This site on the EcoEI R protein C-terminal domain-containing protein from a Saprospiraceae bacterium mixes aliphatic side chains with lysines, acidic groups and exposed backbone. A binder must cover the nonpolar surface while compensating each polar group for the water it displaces. The starting design is a helical minibinder of 76 residues.

Target sequence: MLTKLKTIDPSKVRRLEGKILDADNLDGICENCLFDIEYEAGPGLIKKLELKSYSQSTINNILFSTKFKNQFKAYLANANNMNSFEYIFNSKKVNDLNFIKSKFKELFQQDNYKIYDDINNVNPGLWNSLGINDIGDFAFMVDNLDQNLYKFIDILN

Starting binder: SREFAELQDRVADVYEEAVRALDGGPPPPELRDRLEEAIALLEALDEESIDDEEFRKAIIAYVALRVVLHELRRRQ

A model of the two together, with the target as the first chain:
């Protein structure tokens, strides 16, 4: 269950159940969405963790819910790069990383990749950190499951 | 589940005692041992038997207990 969490130095834990956004009033971004755990993962690297205990059946539907999408966009709107947060799934309920990545791919593709524009309006620095200069670059990386774009997905053993 | 709810109560009690000790109160008897026991019980949870909310609470509690235990050890 907790192998990855045992590696977190307790002295590096910062906040539990805090607000994802540092800034207020970001257009179209949930202000009161909370992360589960925030810790210093390395020098100058602050990481927010989102914990999910979803079955494959649940994942098929839940990633397209308004609540899930709003929270996900809050993580993207606040991140300096894709190392700034991580979604951790319970391996006892789903143990297929490619399946989970395929569902996030569908989420990124929604409304003709609209999420690119939504995040670009409030946090273009995230896309710049990935070398994404326009929606075409984003779509290419999304469609090809680019390892840097999808590194925020993990399965907890 | 009833087992998880009982564990939550136990965790909350020992956590509150730890927080009071860190705030300068007298440490309750065997506080460190009881913290270590609560941590071990959370580590032993059957992850298949708990729902998403219970899983989230268990992990957050686990991290919270490790933090207060670390801080108590540091002050010795």
């Amino acid at each position: 269950m907790l192998t990855k969490l045992k590696t977190i130095d307790p002295s590096k834990v910062r906040r539990l159940e805090g607000k994802i956004l540092d800034a207020d009033n970001l257009d179209g971004i949930c202000e009161n969405c909370l992360f589960d755990i925030e810790y210093e993962a390395g020098p100058g690297l602050i990481k927010k963790l989102e914990l999910k205990s979803y079955s494959q059946s649940t994942i098929n539907n839940i990633l397209f819910s308004t609540k899930f999408k709003n929270q996900f966009k809050a993580y993207l709107a606040n991140a300096n790069n894709m190392n700034s947060f991580e979604y951790i799934f319970n391996s006892k309920k789903v143990n297929d990383l490619n399946f989970i990545k395929s569902k996030f791919k569908e989420l990124f593709q929604q409304d003709n990749y609209k999420i690119y524009d939504d995040i670009n309006n409030v946090n273009p620095g995230l896309w710049n950190s990935l070398g994404i200069n326009d929606i075409g670059d984003f779509a290419f990386m999304v469609d090809n499951l680019d390892q840097n774009l999808y590194k925020f997905i993990d399965i907890l053993n | 589940s009833r087992e998880f709810a009982e564990l939550q109560d136990r965790v909350a009690d020992v956590y509150e005692e730890a927080v009071r000790a860190l705030d300068g109160g007298p440490p309750p008897p065997e506080l460190r041992d009881r913290l270590e026991e609560a941590i071990a019980l959370l580590e032993a949870l059957d992850e298949e038997s708990i729902d998403d909310e219970e899983f989230r609470k268990a992990i957050i509690a686990y991290v919270a207990l490790r933090v207060v235990l670390h801080e108590l050890r540091r002050r010795q």

All structures and binding changes described here are computed predictions, not experimental observations. Each step modifies the parent, meaning the best design so far. Target residues are labelled as such, and all others belong to the binder.

## Step 1: Helices 2 and 3

The E43D+Y62F+H70Y mutant is predicted to bind more avidly than the starting design. The shorter D43 trades packing against target L2 and K6 for a salt bridge to that lysine. F62, lacking the hydroxyl, shifts from target L2 and L5 to target K6, while Y70 stays against target P10 and S11. The new charge pair may help, although no single change is isolated. All three carry forward.

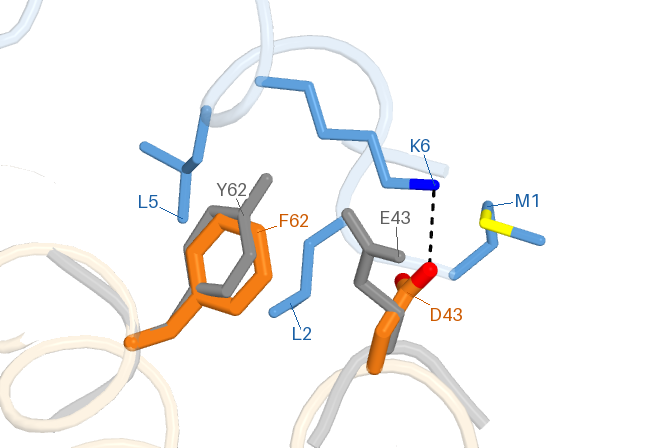
Y62F and E43D are shown near target M1, L2, L5 and K6, with old side chains gray, new ones orange and target residues blue. Here and below, any dashes link polar atoms that lie close in one sampled model; the text follows the consensus of the predictions, so the two can differ.

## Step 2: Positions 48 and 60

The modelled interaction of the E48H+I60A variant loses much strength against the parent. H48 still rests on target K92, but A60 cannot reach target L16, E17 and D36 as isoleucine does, and R56 loses its salt bridge to target E17. Uncovering this patch is the likelier cause.

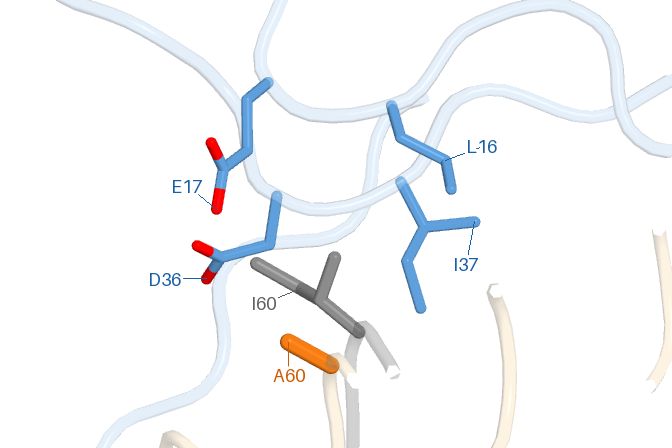
I60A is shown with target L16, E17, D36 and I37.

## Step 3: Along helix 3

Relative to the parent, F55Q+A64F+V67M+Y70Q sharply lowers predicted affinity. Q55 hydrogen-bonds to target S53 and N90, where the ring previously packed, and Q70 bonds to target D9 and S11. F64 reaches target L16, and M67 keeps the valine's partners. The added hydrogen bonds may be poor compensation for lost aromatic packing, since glutamine must shed water to form them.

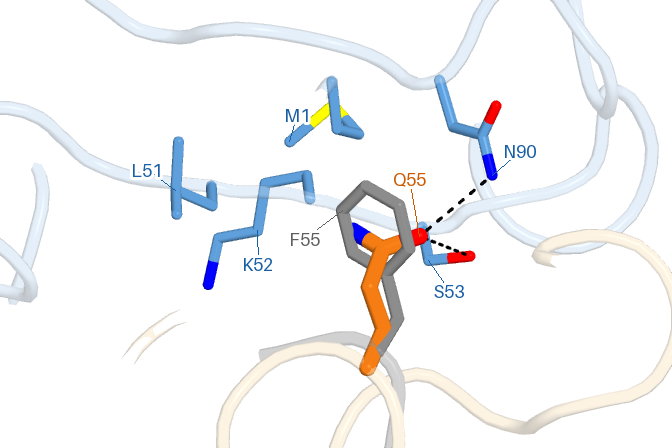
F55Q is shown with target M1, L51, K52, S53 and N90.

## Step 4: Positions 52 and 59

Introduced into the parent, D52Q+I59V has essentially no effect on predicted binding. Q52 keeps the hydrogen bond to the backbone of target S53 and adds one to that of target L51. The smaller V59 retains target L5 and L51 but exchanges target L2 for M1. The changes may be individually neutral or may cancel, and neither is kept.

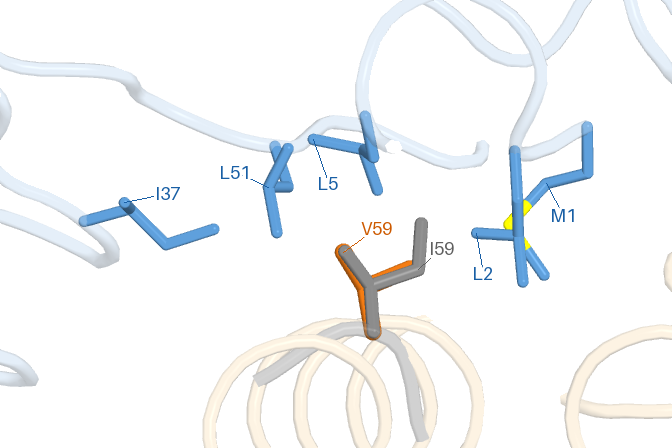
I59V is shown with target M1, L2, L5, I37 and L51.

## Step 5: Positions 62, 64 and 66

The F62I+A64W+R66I mutant is expected to bind less avidly than the parent. R66 hydrogen-bonds to the backbone of target L5, K6 and I8, where a helix ends and leaves carbonyls available. I66 has no side-chain donor and only touches target P10. New nonpolar contacts, from I62 to target M1, L2 and L5 and from W64 to target L16, apparently fail to compensate.

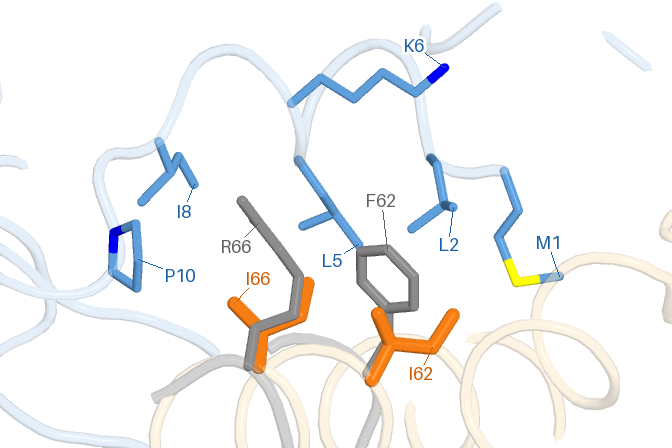
R66I and F62I are shown with target M1, L2, L5, K6, I8 and P10.

## Step 6: Positions 52 and 55

The D52N+F55K variant makes a weaker computed interaction than the parent. N52 preserves the bond to the backbone of target S53. K55, however, abandons the ring's site on target K52, S53 and N90 for target M1, and I50 loses its backbone bond to target K93. A positive charge probably suits this lysine-rich region poorly.

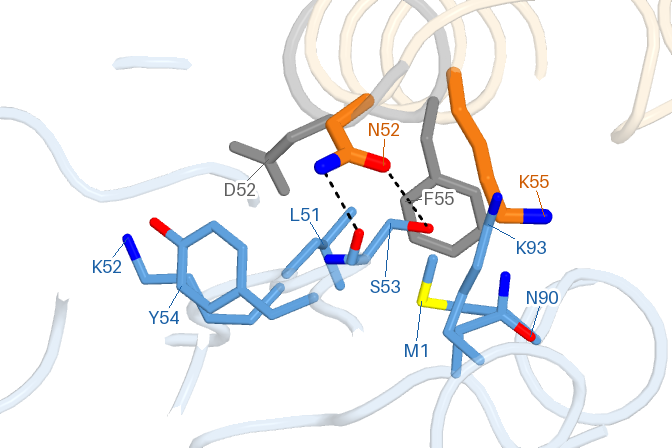
D52N and F55K are shown with target M1, L51, K52, S53, Y54, N90 and K93.

## Step 7: The contact face of helix 3

With the parent as the baseline, F55L+R56Q+I59F+V63I lowers predicted affinity. L55 retains only target S53, and neutral Q56 gives up the salt bridges to target E17 and D36. The larger F59 and I63 add contacts with target M1 and L5, respectively, but this extra packing seems insufficient to offset the losses.

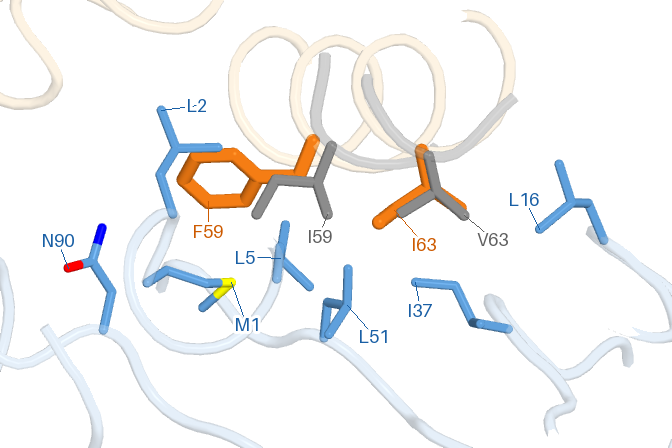
I59F and V63I are shown with target M1, L2, L5, L16, I37, L51 and N90.

## Step 8: Positions 52, 56 and 66

In this binder, D52H+R56T+R66F severely impairs modelled binding. H52 still bonds to the backbone of target S53, but T56 forms no salt bridges and only grazes target D36 and L51. F66 lies on target P10 without bonding to the nearby backbone. Removing the polar contacts of both arginines plausibly explains the size of the drop.

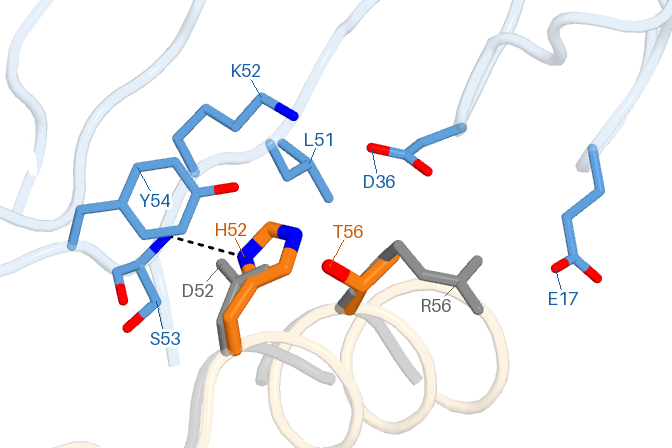
D52H and R56T are shown with target E17, D36, L51, K52, S53 and Y54.

## Step 9: Positions 43, 50 and 64

The D43Y+I50E+A64I mutant is predicted to bind far less avidly than the parent. Y43 lies against target L2 and K6 but forfeits the salt bridge. E50 keeps the backbone bond to target K93, and I64 meets target L16. The lost charge pair may matter, as may another acid in an already acidic loop, but the contacts do not fully explain so large a loss.

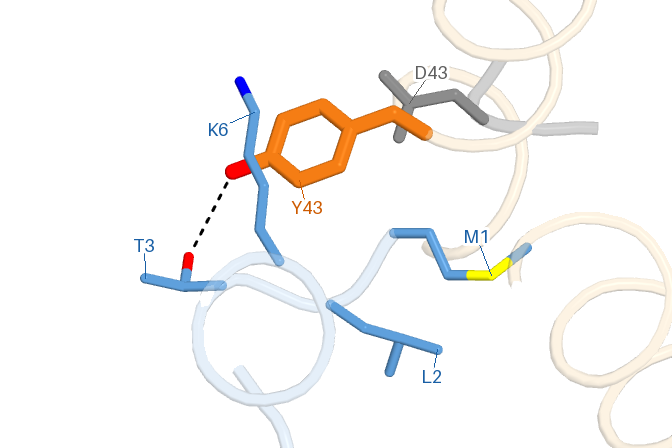
D43Y is shown with target M1, L2, T3 and K6.

## Step 10: The loop before helix 3

The modelled interaction of the E47Y+I50L variant gains strength over the parent. Y47 gives up a hydrogen bond to target M1 but covers target M1 and L2, and its backbone bonds to target N90. The L50 backbone engages target S53 as well as K93, while F55 additionally reaches target L51 and L156. A better-seated loop seems to outweigh the loss of the salt bridge between R56 and target E17. Both changes carry forward.

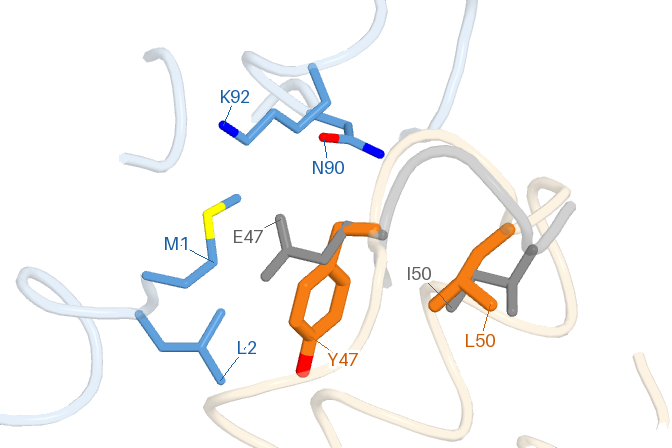
E47Y and I50L are shown with target M1, L2, N90 and K92.

## Step 11: Positions 50, 55 and 59

Against the new parent, L50E+F55V+I59V lowers computed affinity. V55 touches only target S53, releasing target L51, K52, N90 and L156, and E50 loses the backbone bond to target S53. V59 keeps the isoleucine's partners, which points to the other two changes as the likelier causes.

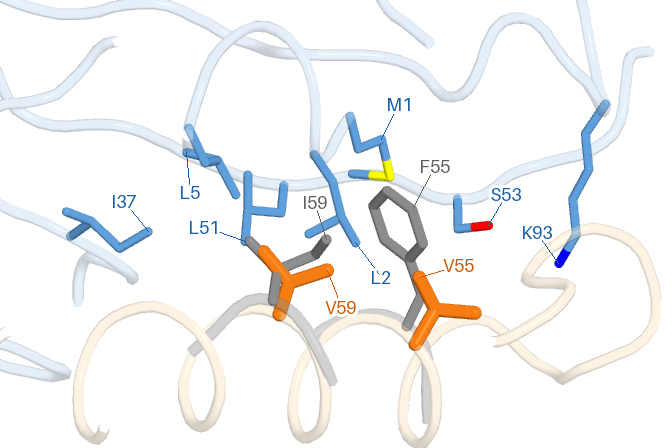
F55V and I59V are shown with target M1, L2, L5, I37, L51, S53 and K93.

## Step 12: Positions 43, 47 and 50

Placed in the parent, D43E+Y47E+L50F impairs predicted binding. E43 maintains the salt bridge to target K6, the loop keeps its backbone bonds, and F50 adds contact with target M1. E47 leaves target L2 for K92. Losing the tyrosine's nonpolar cover may contribute, but these largely preserved contacts offer no clear explanation.

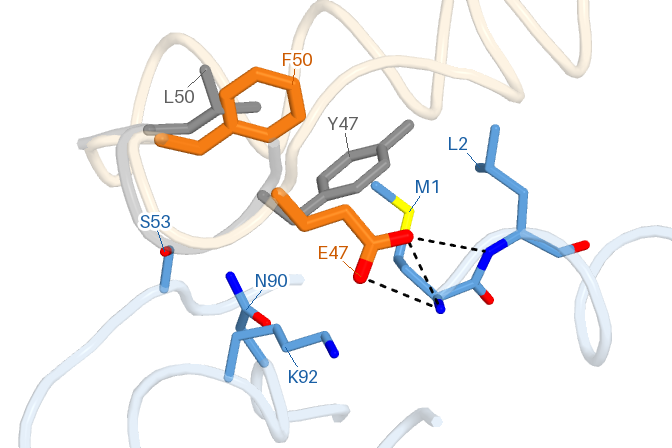
Y47E and L50F are shown with target M1, L2, S53, N90 and K92.

## Step 13: Positions 50, 59 and 66

The L50G+I59F+R66K mutant is expected to bind less avidly than the parent. Flexible G50 loses the backbone bond to target S53, and F59 finds no new partners. K66 keeps the positive charge yet makes none of the bonds to target L5, K6 and I8, suggesting that this site needs the broad array of donors that arginine offers.

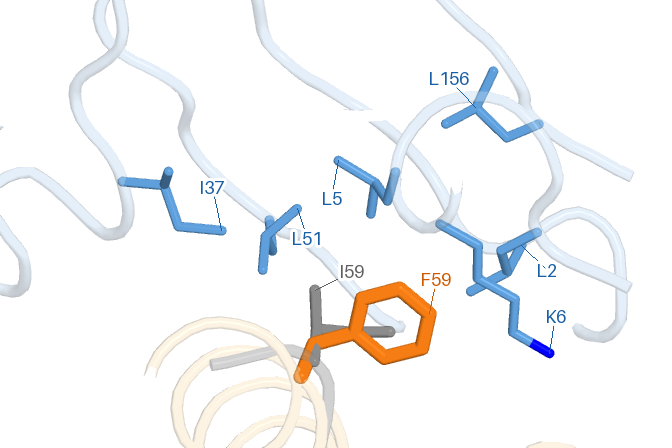
I59F is shown with target L2, L5, K6, I37, L51 and L156.

## Step 14: Positions 4, 23, 49 and 52

The F4Y+D23N+S49T+D52Q variant makes a stronger predicted interaction than the parent. Positions 4, 23 and 49 have no lasting target contact before or after. The longer Q52 adds a bond to the backbone of target L51 and packing against target K52, while R56 and K57 both gain salt bridges to target E17. D52Q is a plausible contributor, but it gave no net gain alongside I59V in step 4, so context or indirect effects may matter. All four changes carry forward.

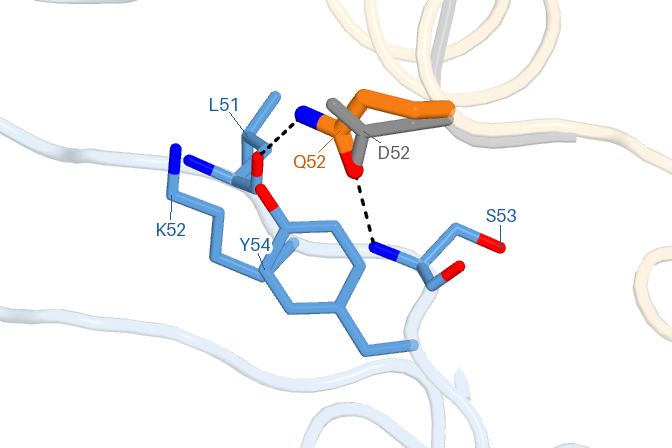
D52Q is shown with target L51, K52, S53 and Y54.

## Step 15: Positions 48, 56 and 64

Compared with this parent, E48M+R56H+A64E greatly lowers expected affinity. H56 bonds to the backbone of target L51 but forms neither salt bridge to target E17 and D36. M48 extends from target K92 to touch K93 too, while the loop loses backbone bonds to target N90 and S53. E64 places an acid against nonpolar target L16. Each could contribute to the decline.

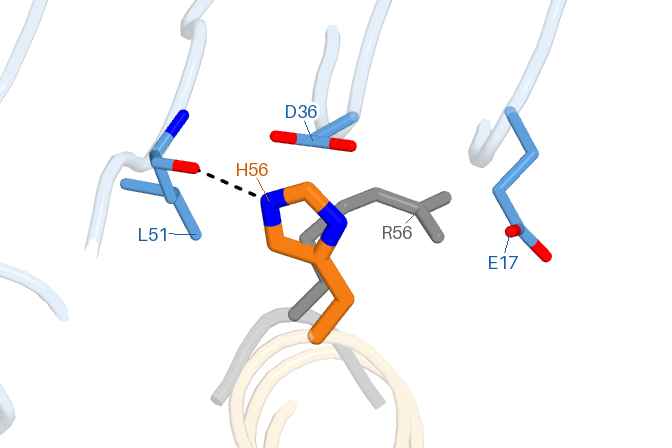
R56H is shown with target E17, D36 and L51.

## Step 16: Positions 42 and 60

Introduced into the parent, L42Y+I60H impairs computed binding. Position 42 only brushes target L2 with either side chain. H60 hydrogen-bonds to target E17 and D36 but leaves target L16, while K57 loses its salt bridge and V63 its contact with target I37. Together with step 2, this suggests that position 60 is best served by aliphatic bulk.

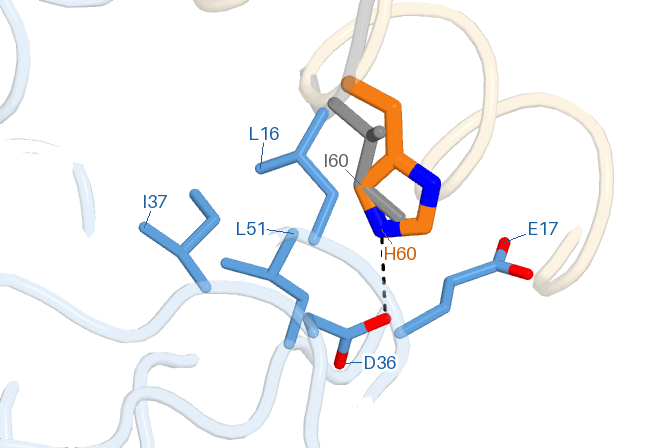
I60H is shown with target L16, E17, D36, I37 and L51.

## The resulting design

The best design comes from step 14 and is predicted to bind far better than the start. It carries F4Y+D23N+E43D+E47Y+S49T+I50L+D52Q+Y62F+H70Y, and its interface is modelled with confidence.

Final binder: SREYAELQDRVADVYEEAVRALNGGPPPPELRDRLEEAIALLDALDYETLDQEEFRKAIIAFVALRVVLYELRRRQ

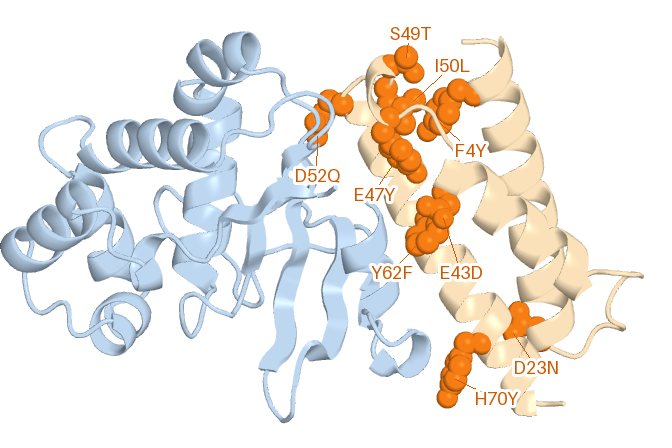
The final complex is shown with the target pale blue, the binder pale orange and side chains that differ from the start as orange spheres.

The predictions favor a nonpolar helical face flanked by specific polar contacts, although the grouped changes make each residue's role an inference. F55 fills the site around target L51, N90 and L156, I60 covers target L16, and I59, V63 and V67 continue the aliphatic surface. R56 pairs with target E17 and D36, R66 bonds to the backbone of target L5, K6 and I8, and acidic D43 meets target K6. Around the loop, the preferred combination is aromatic Y47, aliphatic L50 and Q52, whose amide reaches the target backbone.

The predictions disfavor replacing either arginine, putting a smaller or polar residue at 55 or 60, or placing glutamate or glycine at 50. Extra bulk at 59 or 64 and new hydrogen bonds elsewhere do not rescue designs that give up these features.